# Single replacements in a minibinder against the RimO TRAM domain

The target was the TRAM domain of RimO, the ribosomal protein uS12 methylthiotransferase, from Polynucleobacter necessarius subsp. necessarius. Its binding site was a face of β-strands and adjoining loops, approached by a helical minibinder of 92 residues.

Target sequence: AKKIGKRLQVIIDRVDDHGGIGRTIGDAPEIDGLVRVLPANKPSKRYRAGEIIRVTVISSQGHDLIAET

Starting binder: SKKRRKRLIKKYKKIIKALKKTIKELEKQVKSPDPKKVRRLQRKMAKLAPGDNHIQVANNAPPDSEDDVQRIIPIYKVTLGMYEERLRKAQQ

Predicted starting complex, target first:
């Protein structure tokens, strides 16, 4: 519930057809699962493994988070 | 338990099939949305996956414009990936 709207730094572990999949960096101990990051709005931007991005959480269920840049 | 696992597999397959169909229909609606059709698709998904917060978030926006439909589609696509992974784990 309190995770929605949170700004996070996420390191991308892998990329698939639905965007990026990563995990938080630093001091977010309540976030202990994977963060699925929606595709970037810019058509040329693709995430890369190892990239660190800032995202906003848009939905949360259990350990599953969806976020966007 | 075996019974719970079989029920989960059946549930996930049904949700996956519906998500794939719904995404396809939403992609047709991007340019000129029919709000009644989009709302029908949203309701169908909510009934098949009751209590799924990701689907609820996708369905909170009114489906009146190209921008609204364009926001719904990526959330449904990520949610589809989540159910596909759950299905793979349940079938191992």
């Amino acid at each position: 519930a309190k995770k929605i709207g949170k700004r996070l730094q996420v390191i991308i572990d892998r990329v698939d057809d639905h965007g990026g999949i990563g995990r938080t960096i630093g001091d977010a101990p309540e976030i202990d699962g994977l963060v699925r990051v929606l595709p970037a709005n810019k058509p040329s931007k693709r995430y890369r493994a190892g990239e660190i991005i800032r995202v906003t959480v848009i939905s949360s269920q259990g350990h599953d988070l969806i976020a966007e840049t | 338990s075996k019974k719970r696992r079989k029920r989960l597999i059946k549930k996930y397959k049904k949700i996956i099939k519906a998500l794939k169909k719904t995404i396809k229909e939403l992609e047709k609606q991007v340019k000129s949305p029919d709000p009644k059709k989009v709302r029908r698709l949203q309701r169908k998904m909510a009934k098949l996956a009751p209590g799924d917060n990701h689907i609820q978030v996708a369905n909170n926006a009114p489906p009146d414009s190209e921008d609204d439909v364009q926001r719904i589609i990526p959330i449904y696509k990520v949610t589809l990936g989540m159910y596909e992974e759950r299905l793979r784990k349940a079938q191992q």

Initially, the binder's third helix lay against target Ser59, Ser60 and Gln61, and also reached Leu65 and Ile66. Its fourth helix covered target His18, Arg36, Leu38, Ile58 and Ile66 and made salt bridges to Asp64 and Glu68.

All structures here were computed, so every binding effect is a prediction rather than a measurement. Each variant was made from, and compared with, the best design up to that point, called the parent.

## Arg86His

Relative to the parent, Arg86His seemed to leave predicted complex formation unaffected. Binder Arg86 had formed a salt bridge with target Asp64, which a shorter, mostly neutral histidine would hardly reproduce. The variant could not be placed reliably, so why this cost nothing was unclear. Arginine stayed.

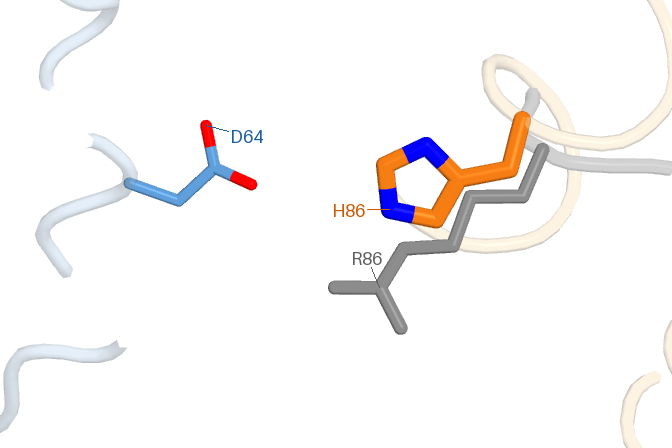
Arg86His beside target Asp64, with the old side chain gray, the new one orange and target residues blue. In every panel, a dashed line is a polar contact in that particular model; only those that persist from model to model count as bonds in the text.

## Asn53Leu

Once Asn53Leu was introduced, the binder was predicted to bind more weakly. Its Asn53 had hydrogen-bonded to the backbone of target Ser60, while packing against Gln61 and bonding to it through the main chain. No dependable pose emerged, but leucine lacks the amide that presumably secured Ser60.

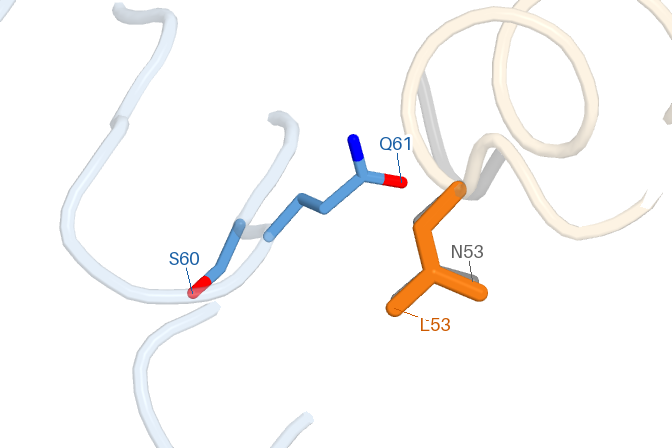
Asn53Leu with target Ser60 and Gln61.

## Arg7Lys

Arg7Lys kept the computed affinity essentially unchanged and was not adopted. Neither residue made a lasting contact with the target from this position in the binder's first helix, and the replacement preserved the positive charge.

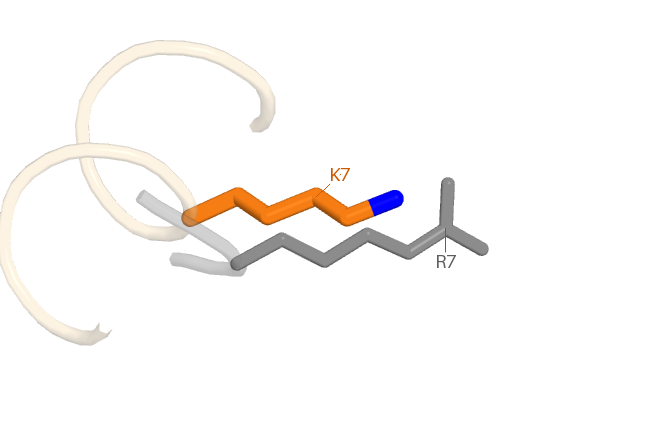
Arg7Lys, with no target residue near enough to draw.

## Ala18Phe

In the modelling, Ala18Phe appeared to compromise binding. Binder Ala18, also in the first helix, had no persistent target contact, and the variant's placement was uncertain. The contacts offered no explanation, although a bulky ring might have disturbed the binder's own packing.

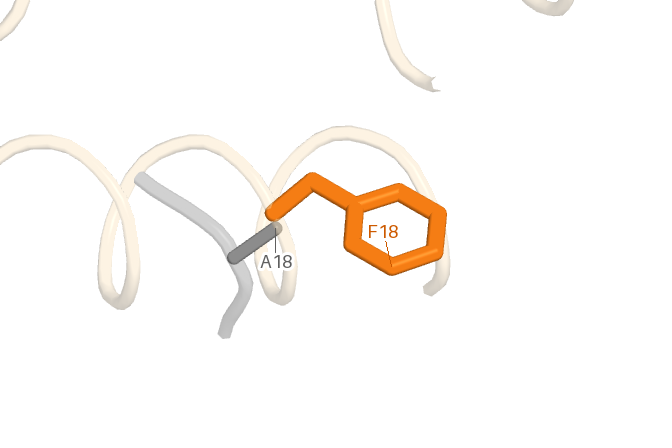
Ala18Phe, with no target residue in drawing range.

## His54Ile

His54Ile was predicted to disfavor complex formation. Binder His54 had hydrogen-bonded to target Ser59 and nestled against Ser59, Ser60, Gln61, Leu65 and Ile66. Isoleucine gave no convincing pose, and a branched hydrocarbon probably could not substitute for a flat, polar ring on this mixed surface.

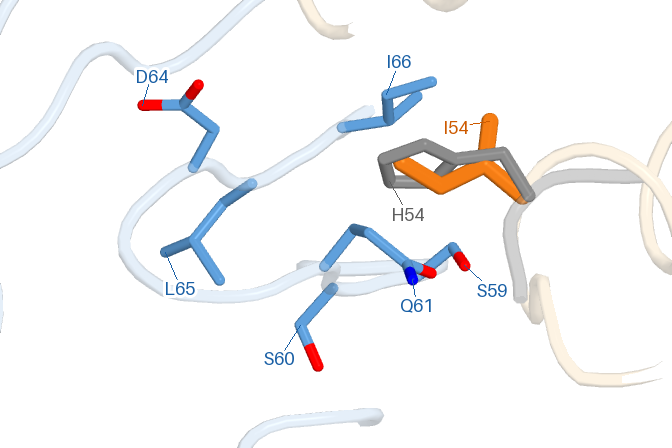
His54Ile among target Ser59, Ser60, Gln61, Asp64, Leu65 and Ile66.

## Met82Asp

With Met82Asp, the modelled binder became neither tighter nor weaker. Methionine had rested on target Arg36, Asp64 and Ile66, whereas aspartate only grazed Gln61, and the binder shifted. Binder Asp52 gained a hydrogen bond to target Gln61, Arg71 gained one to the Pro39 backbone, and Val57 reached Ile58.

Meanwhile, binder His54 left target Leu65, Val78 left His18, and the Arg86 salt bridge to Asp64 broke. Gains and losses may have cancelled, and the parent was retained.

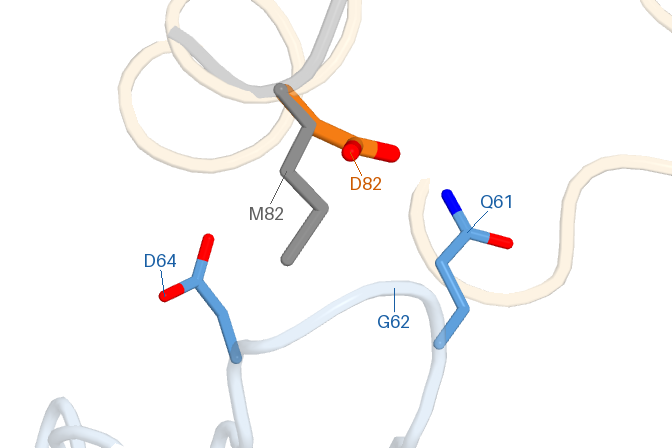
Met82Asp near target Gln61, Gly62 and Asp64, with the old binder superimposed on the new pose.

## Asn53Tyr

Asn53Tyr lowered the predicted affinity and left the binding geometry unresolved. Tyrosine can form hydrogen bonds, but its hydroxyl sits far beyond the asparagine amide. Like leucine, it probably could not supply a short polar link to the backbone of target Ser60.

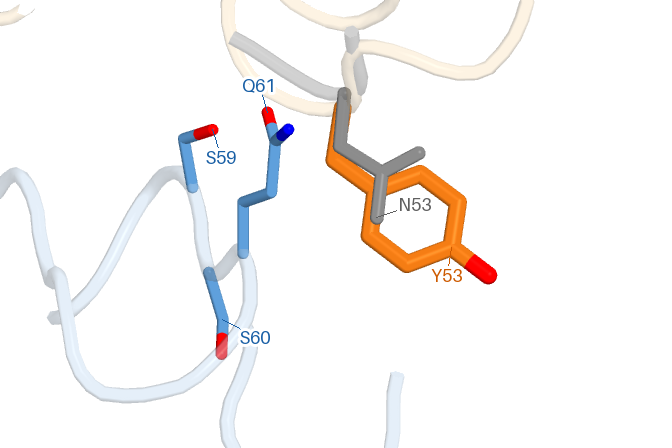
Asn53Tyr with target Ser59, Ser60 and Gln61.

## Val78Phe

Val78Phe appeared to impair binding in the prediction. Binder Val78 had sat among target His18, Arg36, Leu38 and Ile66. The variant could not be positioned with confidence, perhaps because a rigid aromatic ring was too large for that space.

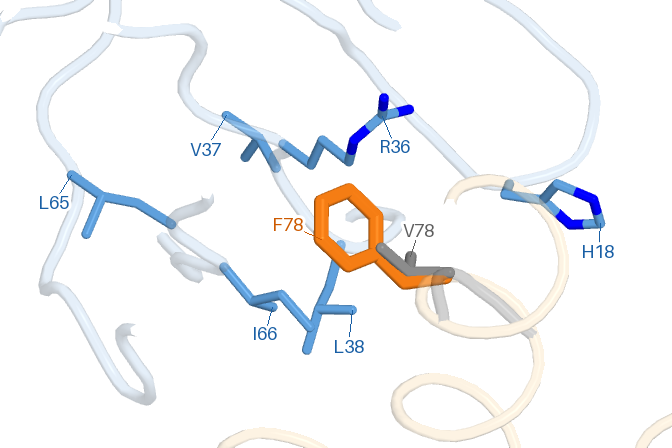
Val78Phe overlaid on the parent's pose, with target His18, Arg36, Val37, Leu38, Leu65 and Ile66.

## Pro74Asn

Relative to the parent, Pro74Asn seemed to favor predicted complex formation strongly. The binder's proline had only brushed target Leu38 and Pro39, while asparagine packed against Pro39. That modest change hardly explained so large a gain. Restoring a backbone NH may also have steadied the fourth helix. This variant became the parent.

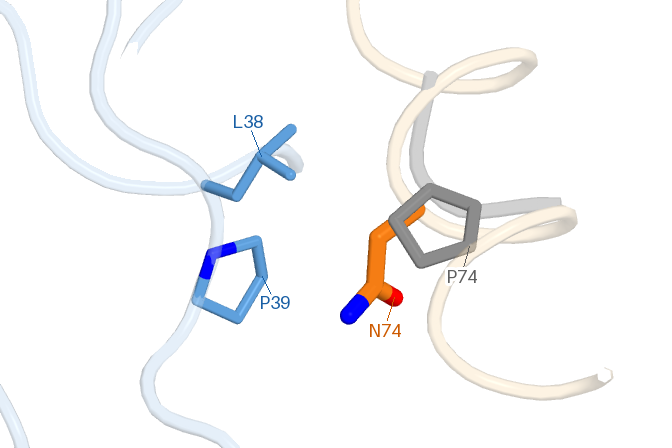
Pro74Asn beside target Leu38 and Pro39.

## Lys77Gly

Once Lys77Gly was introduced, the binder was predicted to bind more tightly. Lysine had leaned on target His18, and glycine instead made a main-chain hydrogen bond to it. Removing the long side chain may have let the histidine approach the helix, outweighing glycine's usual cost to helical stability. The replacement was carried forward with Pro74Asn.

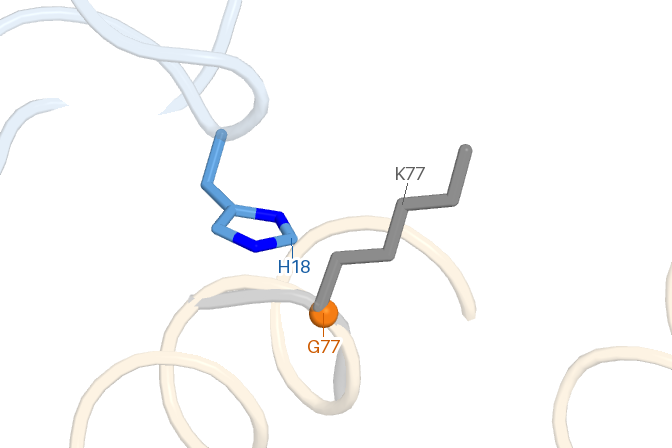
Lys77Gly next to target His18.

## His54Gln

His54Gln sharply lowered the computed affinity, and no trustworthy pose was found. Glutamine could in principle have kept the hydrogen bond to target Ser59. Polarity alone therefore seemed insufficient, and the ring's fit against Leu65 and Ile66 probably mattered too.

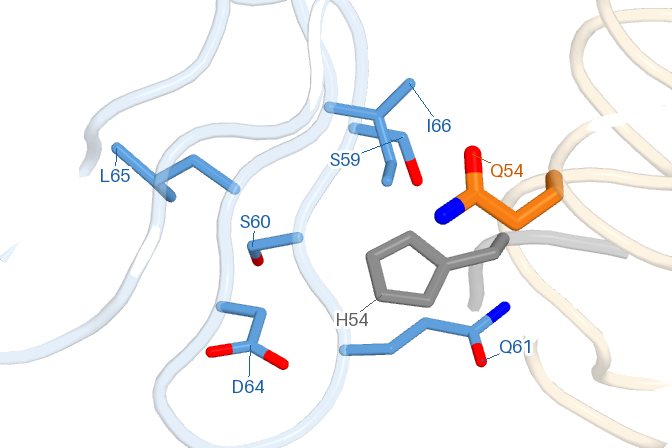
His54Gln among target Ser59, Ser60, Gln61, Asp64, Leu65 and Ile66.

## Met82Gln

In the modelling, Met82Gln appeared to compromise binding severely. In this parent, methionine lay against target Arg36 and Asp64, and the variant had no well-defined placement. An amide may have packed less well than the thioether. Aspartate had been tolerated, however, in an earlier parent and with a shifted pose, so polarity alone was no explanation.

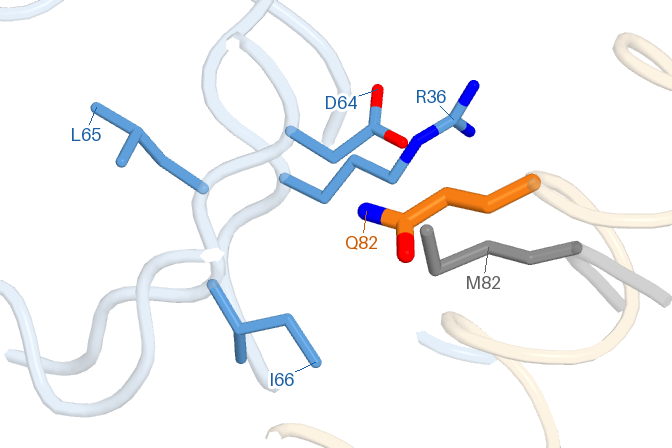
Met82Gln with target Arg36, Asp64, Leu65 and Ile66.

## His54Leu

His54Leu was predicted to disfavor complex formation strongly, and its pose remained uncertain. Leucine might have suited target Leu65 and Ile66, but it offered nothing to the Ser59 hydroxyl. As with isoleucine, hydrophobic bulk seemed to meet only part of the need.

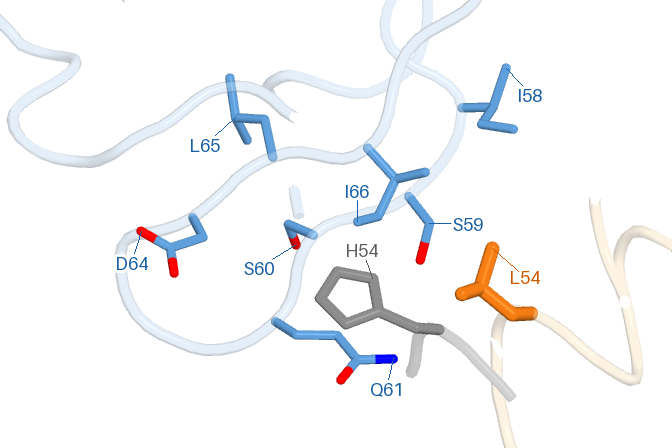
His54Leu with target Ile58, Ser59, Ser60, Gln61, Asp64, Leu65 and Ile66.

## His54Thr

With His54Thr, the modelled binder became weaker. Threonine packed against target Ser59 and hydrogen-bonded to Ser59 and Gln61, but no longer covered Ser60, Leu65 or Ile66. Binder Gly51 and Asn53 lost their hold on target Gln61. Binder Asp52 gained a hydrogen bond to that residue and Met82 reached Gln61 and Ile66, but these apparently did not make up for the ring. Histidine stayed.

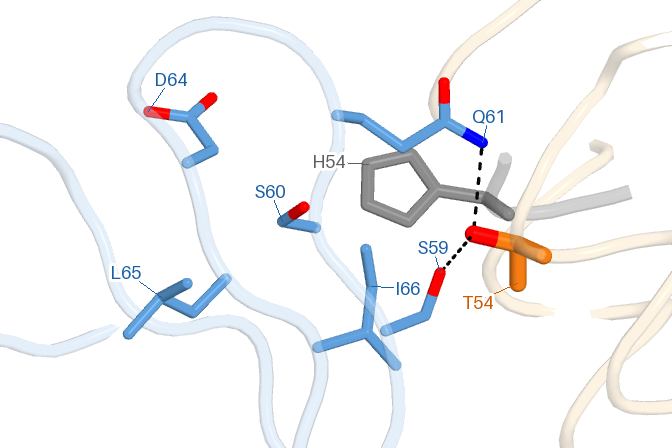
His54Thr among target Ser59, Ser60, Gln61, Asp64, Leu65 and Ile66.

## Arg71Asn

Arg71Asn greatly reduced the predicted affinity. Binder Arg71 had formed a salt bridge with target Glu68, whereas the short, neutral asparagine merely skimmed Leu38. Binder Met82 picked up target Ile66, but the lost charge pair probably dominated.

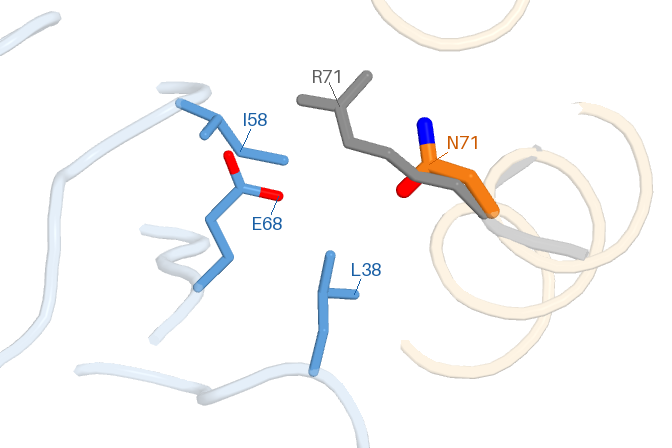
Arg71Asn with target Leu38, Ile58 and Glu68.

## Val78Lys

Val78Lys appeared to damage predicted binding badly. Valine had contacted target His18, Arg36 and Ile66 in this parent, and lysine yielded no reliable pose. Partly burying a positive charge beside Arg36 would be expected to be costly.

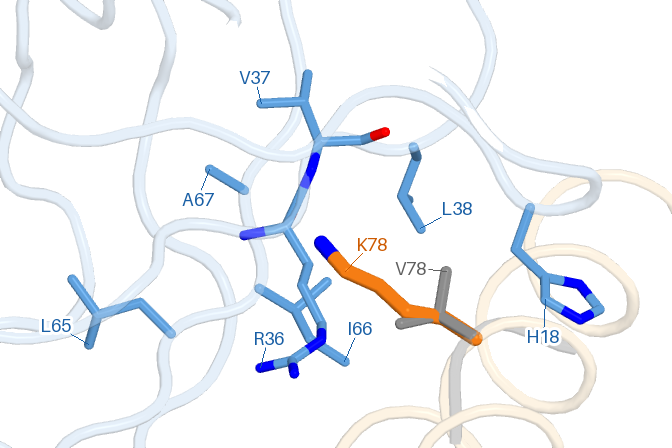
Val78Lys overlaid on the parent's pose, with target His18, Arg36, Val37, Leu38, Leu65, Ile66 and Ala67.

## Val78Leu

Relative to the parent, Val78Leu seemed to favor predicted complex formation. Leucine kept valine's contacts with target His18, Arg36 and Ile66 and extended to Leu38. It probably filled the space better, without phenylalanine's bulk or lysine's charge.

Elsewhere, binder His54 gained a hydrogen bond to the target Asp64 backbone, Asn74 reached His18, and Met82 reached Ile66. Binder His54 drew away from target Gln61, Ile75 left Ile58, and Gly77 lost its bond to His18. This variant became the parent.

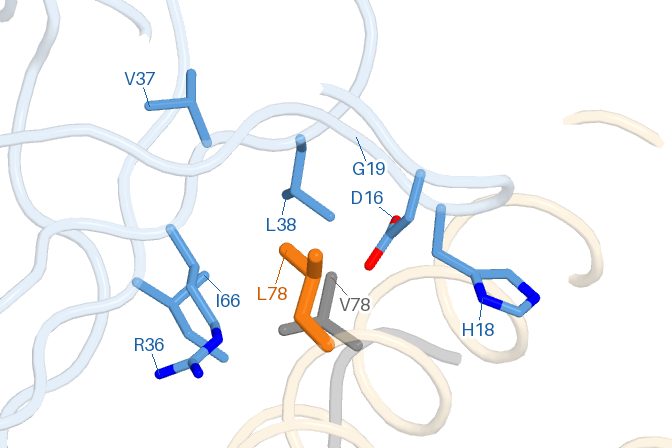
Val78Leu with target Asp16, His18, Gly19, Arg36, Val37, Leu38 and Ile66.

## Gly51His

Once Gly51His was introduced, the binder was predicted to be neither tighter nor weaker. This binder loop residue hydrogen-bonded to target Gln61 through its backbone both before and after, so the added side chain seemed incidental. Glycine was retained.

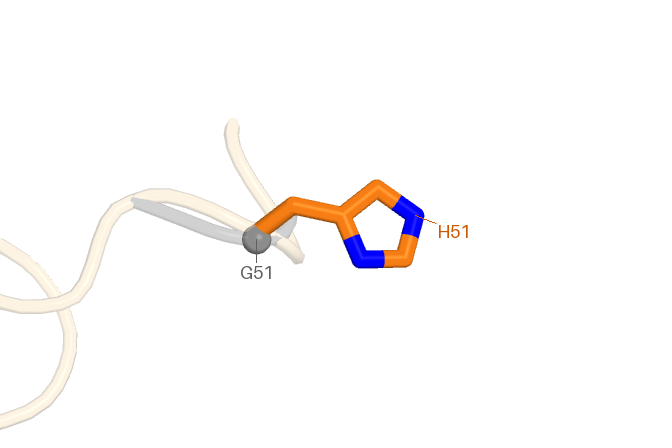
Gly51His, with no target residue close enough to show.

## Asn74Thr

Asn74Thr lowered the computed affinity substantially. Asparagine had packed against target His18 and Pro39. Threonine kept Pro39 but traded His18 for Leu38, while binder Ile75 lost its own contact with Leu38. The branched side chain may have crowded its neighbor. Since threonine also has a backbone NH, removing proline was probably not the whole benefit of asparagine, which stayed.

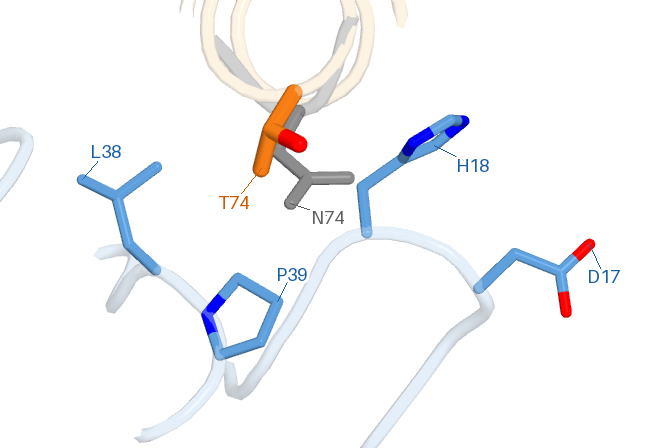
Asn74Thr with target Asp17, His18, Leu38 and Pro39.

## The resulting design and what the target favored

The best design carried Pro74Asn + Lys77Gly + Val78Leu, all in the fourth helix. It had a confidently modelled interface and was predicted to bind far better than the starting binder.

Final binder: SKKRRKRLIKKYKKIIKALKKTIKELEKQVKSPDPKKVRRLQRKMAKLAPGDNHIQVANNAPPDSEDDVQRIINIYGLTLGMYEERLRKAQQ

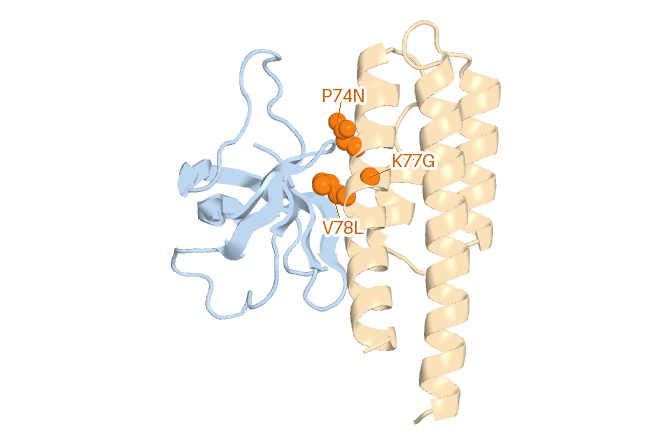
The final complex, with the target pale blue, the binder pale orange and the side chains that differ from the start as orange spheres.

Along target Ser59 to Gln61, the predictions favored precisely shaped polar residues. Binder position 53 did best with asparagine bonding to the Ser60 backbone, rather than leucine or tyrosine. Position 54 favored histidine, which combined hydrogen bonding with packing against Leu65 and Ile66, over both aliphatic and other polar side chains tried.

Over target His18, Arg36, Leu38 and Ile66, they favored a medium-sized aliphatic residue at binder position 78, preferably leucine, and argued against an aromatic ring or a positive charge. Nearby, asparagine was preferred to proline or threonine at position 74, and glycine to lysine at 77. Methionine remained the safest choice at 82, where glutamine was costly.

Of the salt bridges, the predictions supported keeping binder Arg71 opposite target Glu68, while Arg86 opposite Asp64 seemed more negotiable. Binder positions 7 and 51 tolerated the replacements tried, but position 18 suggested avoiding added bulk there, even without direct target contact.